Target, major cold shock protein: MTNGTVKWFNAEKGFGFITQENGTDVFAHFSEIQSNGFKSLDEGQKVSFDLEQGQRGLQATNICKIA

Starting minibinder: SLLRKLIDEFWEGFKAKLDKLIADDSLSVAEKKKKKKKILSSMMKDHRKKLKSNNAGKYLKGMSLDSALDNQEDAISDSADLMIEEAAARKANQ

The predicted pose of the binder on its target:
Amino acid sequence: MTNGTVKWFNAEKGFGFITQENGTDVFAHFSEIQSNGFKSLDEGQKVSFDLEQGQRGLQATNICKIA
Amino acid sequence: SLLRKLIDEFWEGFKAKLDKLIADDSLSVAEKKKKKKKILSSMMKDHRKKLKSNNAGKYLKGMSLDSALDNQEDAISDSADLMIEEAAARKANQ
Repeated sequence: MTNGTVKWFNAEKGFGFITQENGTDVFAHFSEIQSNGFKSLDEGQKVSFDLEQGQRGLQATNICKIA
Repeated sequence: SLLRKLIDEFWEGFKAKLDKLIADDSLSVAEKKKKKKKILSSMMKDHRKKLKSNNAGKYLKGMSLDSALDNQEDAISDSADLMIEEAAARKANQ
């Protein structure tokens, strides 16, 4: 489990990027956002997530907003 | 950033074509999804070239531009499929 801050996200486009605590960026697909409602994130939102090495590189999974 | 600007410009062009496709009542949901995939694939060719020629990967730390573009295409495709499905569901409820 890793923490980061949303660099930017767009719900219509369905993706965004999260900057990790170590300063590197990771891709965020809208389907990985853990929410009962609309799957969206706000710029600057603090999140927790897992890193997953996929076929298209490293991606954020199981993305949860931190209150 | 230039990366975000270029992505927004790409999206505006794609969304305009997607909206026309969604509005075409002569097409089934399956046909709209098939045509959307073709439109997106074609537009992604120029988008990749434009981002590469502008060295847009420099705005992403620790991630290759090719990886970001591949993931971007998948996410846009999935989002567009949902838009097509949602529009069809709205018409069915009217």

All structures were generated by modelling, and all effects on binding were predicted from them, not measured.

## Mutant 1

Compared with the starting design, the first parent, p.Trp11Val/p.Ala75Gln produced far looser predicted binding. No reliable complex could be modelled. In the parent, Trp11 of helix 1 had rested against target Glu12 and Lys13, and Ala75 of helix 3 against target Phe15, Phe27 and His29. Removing a broad ring, crowding a small site, or both could have been responsible.

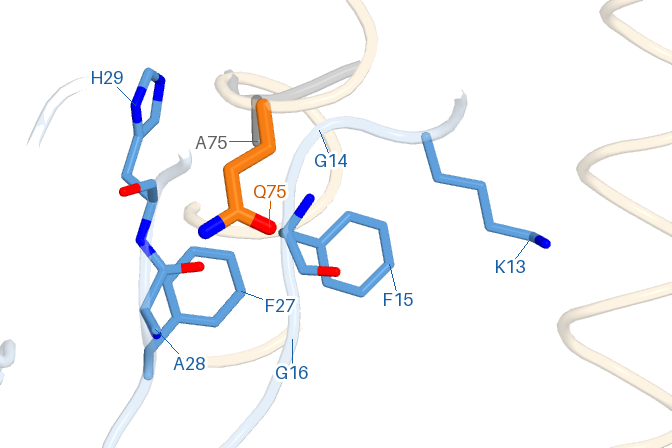
The p.Ala75Gln substitution near target Phe15, Phe27 and His29, overlaid on the parent's pose, with the old side chain gray, the new one orange and target residues blue. Only one of the repeated predictions is pictured each time, with dashes for its possible hydrogen bonds; only those that persist from model to model count as bonds in the text.

## Mutant 2

With p.Asn71Met in place, the binder was predicted to bind better. In helix 3, Asn71 had touched target Phe27, Arg56 and Gln59, hydrogen bonding to Gln59 and the Arg56 backbone. Methionine kept these neighbors without the hydrogen bonds, while binder Asp74 lost its packing against Arg56. A flexible nonpolar chain probably suited the phenyl ring and nearby methylene groups better than an amide did. This mutant became the parent.

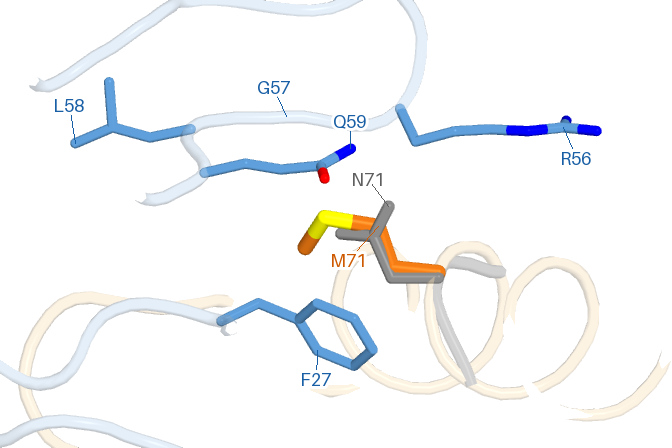
The p.Asn71Met substitution with target Phe27, Arg56 and Gln59.

## Mutant 3

For p.Trp11Arg/p.Ser67Gln, predicted binding deteriorated sharply relative to the parent. The model found no dependable placement. Arginine replaced the ring beside target Glu12 and Lys13, and glutamine replaced a helix 3 serine that had hydrogen bonded to the target's Arg56 backbone. Either loss of an aromatic surface or excess length at 67 may have mattered.

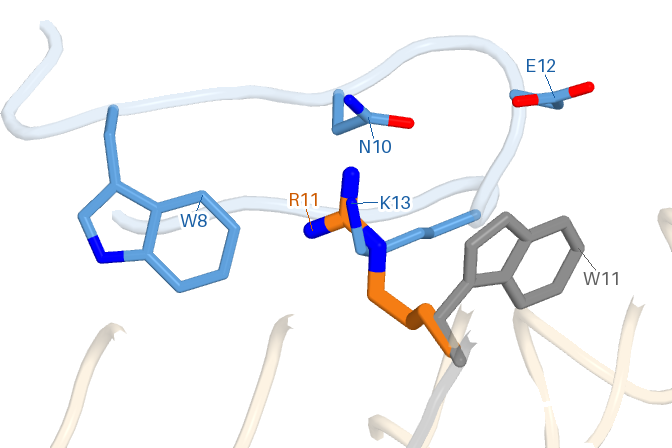
The p.Trp11Arg substitution near target Glu12 and Lys13, overlaid on the parent's pose.

## Mutant 4

The substitution p.Ala75Ile was predicted to strongly disfavor complex formation. It was enough on its own to leave the binder's position uncertain. Isoleucine ordinarily suits aromatic neighbors, so the result suggested that target Phe15, Phe27 and His29 left room for little more than alanine's methyl group.

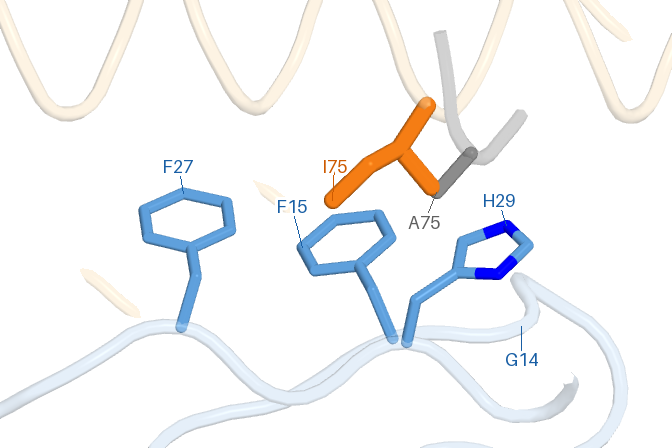
The p.Ala75Ile substitution with target Phe15, Phe27 and His29.

## Mutant 5

The binder received p.Ala75Glu/p.Ile76Phe, and the predicted outcome was a steep decline. Again, no trustworthy complex emerged. Both original helix 3 residues had contacted target Phe15. Glutamate brought bulk and charge to an apparently tight aromatic site, so the phenylalanine at 76 could not be judged separately.

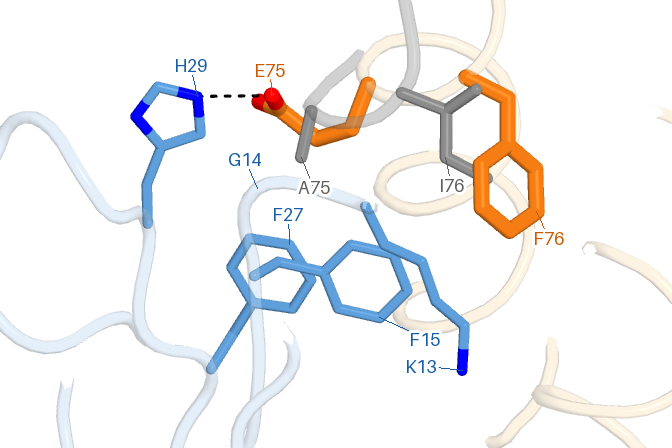
The p.Ala75Glu/p.Ile76Phe substitutions with target Phe15, Phe27 and His29.

## Mutant 6

Compared with the parent, p.Lys15Arg produced roughly equivalent predicted binding. Lysine and arginine at this helix 1 position each formed a salt bridge with target Glu12, suggesting that either long, positive side chain would serve. The parent was retained.

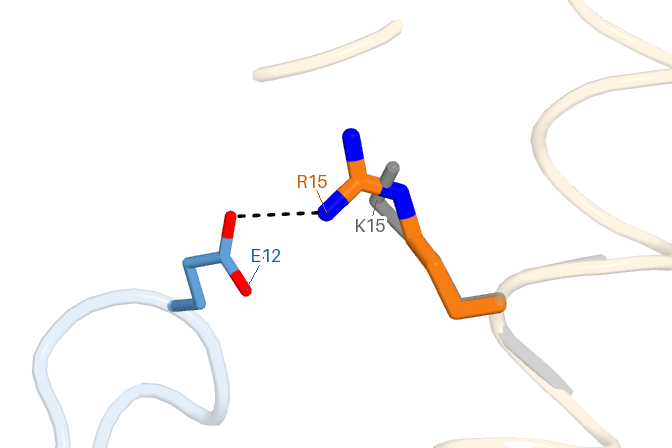
The p.Lys15Arg substitution with target Glu12.

## Mutant 7

With p.Asp8Glu/p.Asp78Ser, the binder was expected to bind much worse. Asp8 in helix 1 had formed a salt bridge with target Lys13, which the longer glutamate only grazed. Asp78 in helix 3 had hydrogen bonded to target His29 and leaned on His29 and Phe30, whereas serine hardly reached His29. Binder Ala75 also lost His29, and binder Ser79 moved its hydrogen bond from the target's Glu12 backbone to that of Lys13. Reach apparently mattered as well as charge, though neither substitution was isolated.

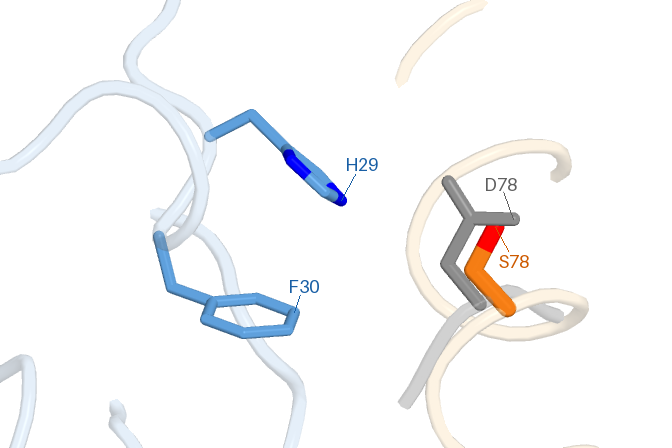
The p.Asp78Ser substitution with target His29 and Phe30.

## Mutant 8

For p.Leu60Tyr/p.Asp70Val, modelled binding deteriorated greatly. Loop position 60 still touched target Phe17, and helix 3 position 70 still touched target Arg56. Elsewhere, binder Met71 gained target Gly57, but binder Ile7 lost target Phe15, and the backbones of binder Tyr59 and Lys61 gave up hydrogen bonds to target Lys7 and Asp25. Tyrosine may have displaced the loop, or removing a negative charge beside Arg56 may have been costly.

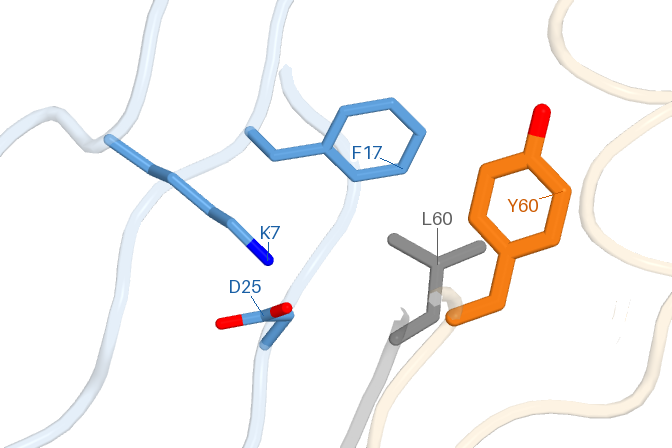
The p.Leu60Tyr substitution with target Lys7, Phe17 and Asp25.

## Mutant 9

In the model, p.Ala75Met strongly disfavored complex formation. The binder could not be placed with confidence. Methionine is unbranched and flexible, yet it fared like isoleucine, pointing to size as the likely problem beside target Phe15, Phe27 and His29.

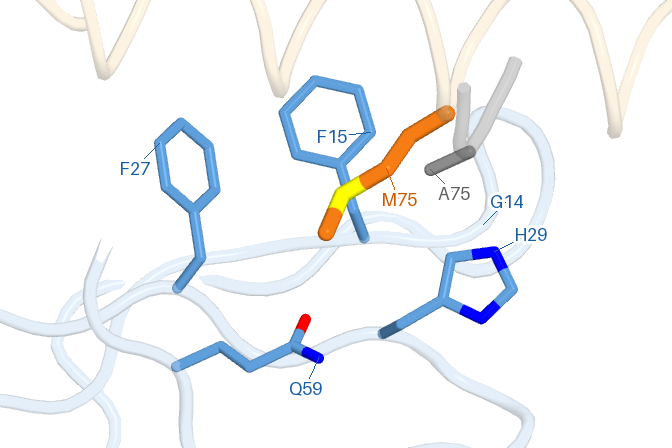
The p.Ala75Met substitution with target Phe15, Phe27 and His29.

## Mutant 10

The next change was p.Tyr59Lys/p.Ala75Val, and the predicted outcome was a large decline. No reliable arrangement was found. Loop residue Tyr59 had hydrogen bonded to target Lys7 through its backbone, which lysine could also do in principle, albeit with possible charge repulsion. Valine fitted the pattern of crowding at 75, but its share was unresolved.

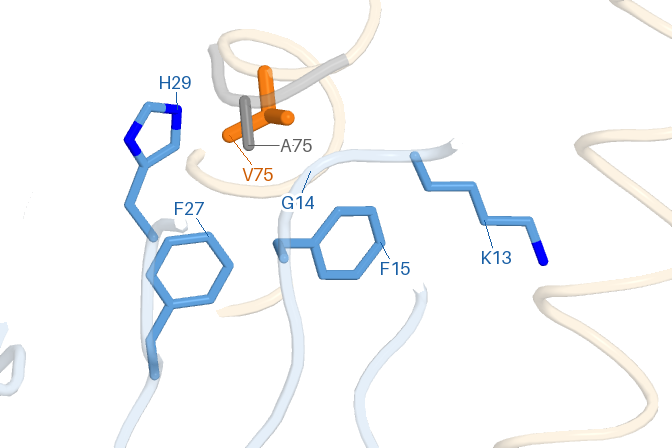
The p.Ala75Val substitution with target Phe15, Phe27 and His29.

## Mutant 11

Compared with the parent, p.Gly62Asn produced looser predicted binding. The loop glycine had only brushed target Thr24, whereas asparagine lay against it and formed a hydrogen bond. These added contacts did not explain the decline. Perhaps the loop benefited from glycine's backbone freedom.

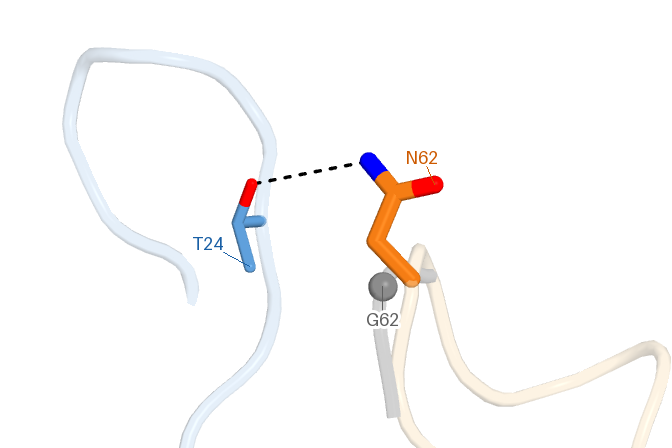
The p.Gly62Asn substitution with target Thr24.

## Mutant 12

With p.Ala68Phe/p.Gln72Met in helix 3, the binder was predicted to bind about the same. Phe68 extended alanine's contact with target Phe17 to Phe15 and Phe27, and Met72 touched Phe15 as glutamine had. However, binder Ile7 lost Phe15, binder Lys15 lost its salt bridge to target Glu12, and binder Lys61 lost a hydrogen bond to target Asp25. Gains and losses may have cancelled, and the parent was kept.

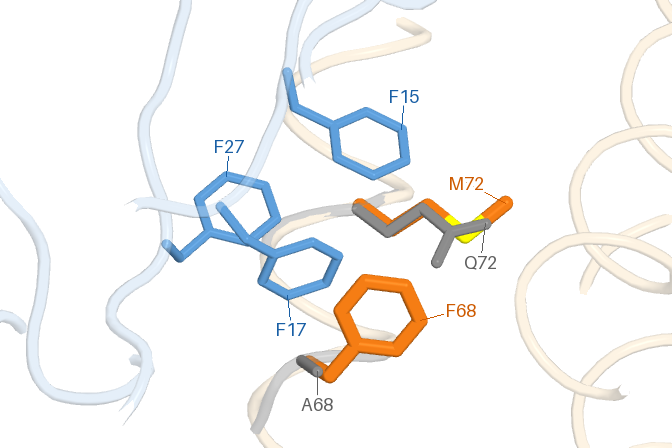
The p.Ala68Phe/p.Gln72Met substitutions with target Phe15, Phe17 and Phe27.

## Mutant 13

For p.Arg4Leu/p.Gln72Met, predicted binding improved relative to the parent. In helix 1, Leu4 kept arginine's contact with target Trp8 but gave up the salt bridge to target Glu43. Met72 reached target Phe27 as well as Phe15, while binder Ile7 lost Trp8 and binder Ala68 lost target Phe17. Both substitutions put nonpolar chains against aromatic rings, a plausible benefit that could not be assigned to either alone. Both passed into the new parent.

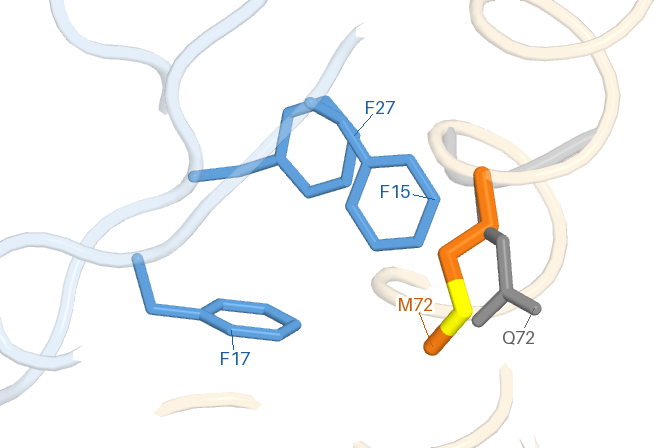
The p.Gln72Met substitution with target Phe15, Phe17 and Phe27.

## Mutant 14

The loop substitutions p.Tyr59Asp/p.Met63Lys were predicted to strongly disfavor complex formation. Asp59 preserved the backbone hydrogen bond to target Lys7. Met63 had spanned target Phe17, Asp25, Val26 and Phe27, but lysine kept only Phe17 and hydrogen bonded to the target's Leu58 backbone. Binder Met72 gained Phe17. A charged tip probably suited this largely nonpolar patch poorly, although losing the tyrosine ring may also have contributed.

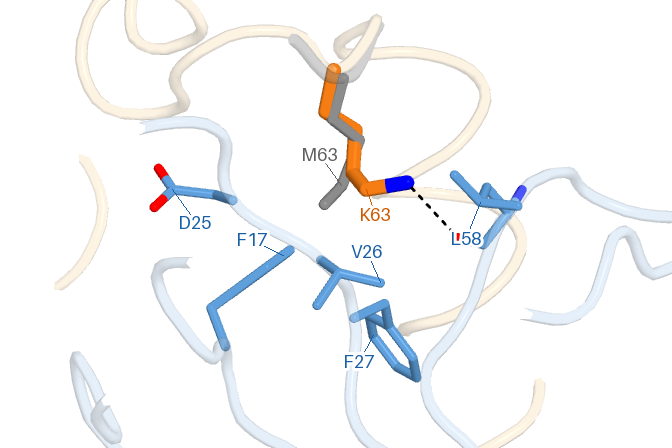
The p.Met63Lys substitution with target Phe17, Asp25, Val26, Phe27 and Leu58.

## Mutant 15

The binder received p.Trp11Tyr/p.Ser79Thr, and the predicted outcome was an improvement. Tyr11 kept a ring against target Glu12 and Lys13 and added a hydrogen bond to Glu12. In helix 3, Thr79 retained serine's hydrogen bond to the Glu12 backbone and also touched target Phe30, presumably through its extra methyl group. Binder Tyr59 gained packing against target Lys7, while binder Ala75 lost target Phe27 and His29. Each substitution preserved an interaction and added another, so either may have helped. This mutant became the parent.

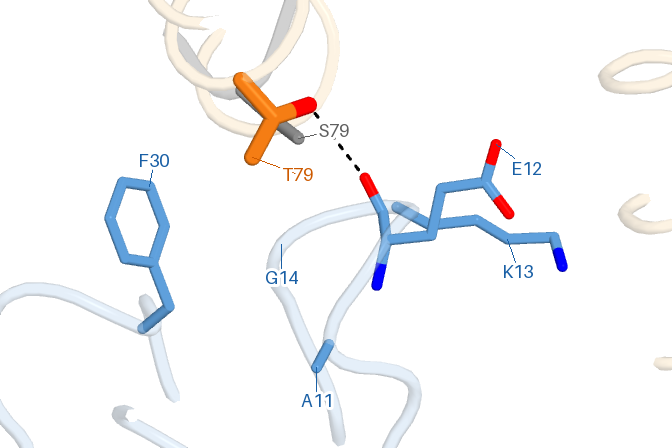
The p.Ser79Thr substitution with target Glu12 and Phe30.

## Mutant 16

Compared with the parent, p.Ile7Val/p.Gly62Lys produced roughly equivalent predicted binding. The shorter Val7 in helix 1 kept target Lys13 but lost Phe15. In the loop, Lys62 settled against target Thr24, and binder Lys61 gained packing against target Asp25. These changes may have offset each other, so glycine could not be called essential at 62. The parent was unchanged.

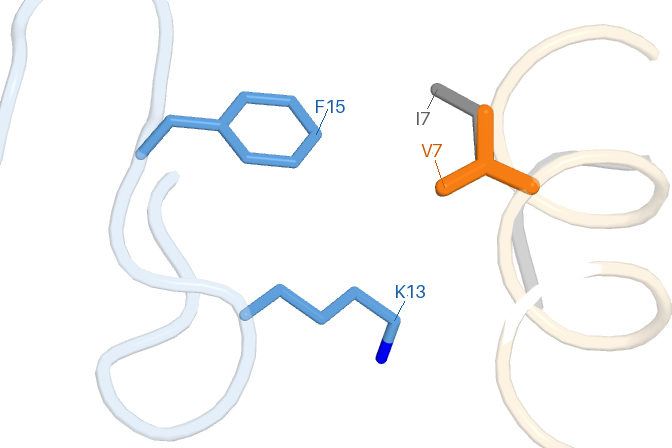
The p.Ile7Val substitution with target Lys13 and Phe15.

## Mutant 17

With p.Lys61Phe/p.Met83Glu, the binder was expected to bind much worse. Phe61 touched target Phe17 and Asp25, but the loop's backbone hydrogen bonds to Asp25 disappeared, as did binder Tyr59's hydrogen bond and packing with target Lys7. In helix 3, Met83 had rested on target Glu12, whereas glutamate made no lasting contact. Binder Tyr11 also lost its hydrogen bond to Glu12. A shifted loop and repulsion between glutamates were both plausible causes.

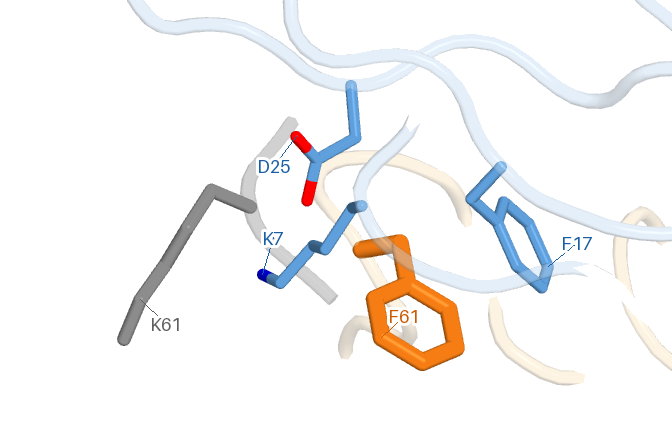
The p.Lys61Phe substitution near target Lys7, Phe17 and Asp25, with the parent overlaid on the mutant's pose.

## Mutant 18

For p.Leu4Arg/p.Met71Leu, predicted binding deteriorated relative to the parent. Arg4 kept target Trp8 and restored the salt bridge to target Glu43, while Leu71 touched target Phe27, Arg56 and Gln59 as methionine had. Binder Ile7 traded target Phe15 for Trp8 and binder Ala68 regained target Phe17, but binder Tyr59 and Met63 lost packing against target Lys7 and Asp25, respectively. Branched leucine may have fitted less well at 71, or arginine at 4; the contacts did not settle which.

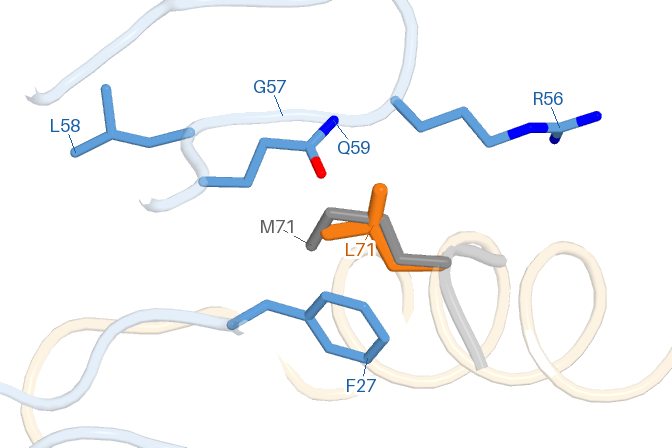
The p.Met71Leu substitution with target Phe27, Arg56 and Gln59.

## The resulting design

Mutant 15 was the best overall. It carried p.Arg4Leu/p.Trp11Tyr/p.Asn71Met/p.Gln72Met/p.Ser79Thr and was predicted to bind far better than the starting design, with a confidently modelled interface.

Final sequence: SLLLKLIDEFYEGFKAKLDKLIADDSLSVAEKKKKKKKILSSMMKDHRKKLKSNNAGKYLKGMSLDSALDMMEDAISDTADLMIEEAAARKANQ

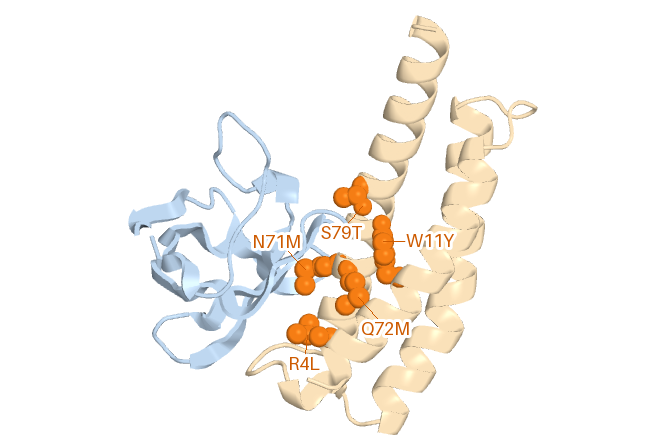
The final complex, with the target pale blue, the binder pale orange and side chains that differed from the start as orange spheres.

The predictions favored nonpolar coverage of the target's aromatic face: binder Leu4 on Trp8, Ile7, Met72 and Ile76 on Phe15, Leu60 and Met63 on Phe17, Met63 and Met71 on Phe27, and Thr79 and Leu82 on Phe30. Met71 was the only improvement isolated, and the others came in pairs.

Around this face, they favored keeping binder Asp8 by target Lys13, Asp70 and Asp74 by target Arg56, Asp78 by target His29, and a ring at 11, as in Tyr11, by target Glu12. They also favored preserving the binder loop's backbone hydrogen bonds to target Lys7 and Asp25.

Above all, the predictions favored keeping alanine at binder position 75, where every larger residue tried accompanied a severe decline. They argued against asparagine at 62 and, on paired evidence only, against nonaromatic residues at 11, aromatic residues at 60 or 61, lysine at 63 and glutamate at 83.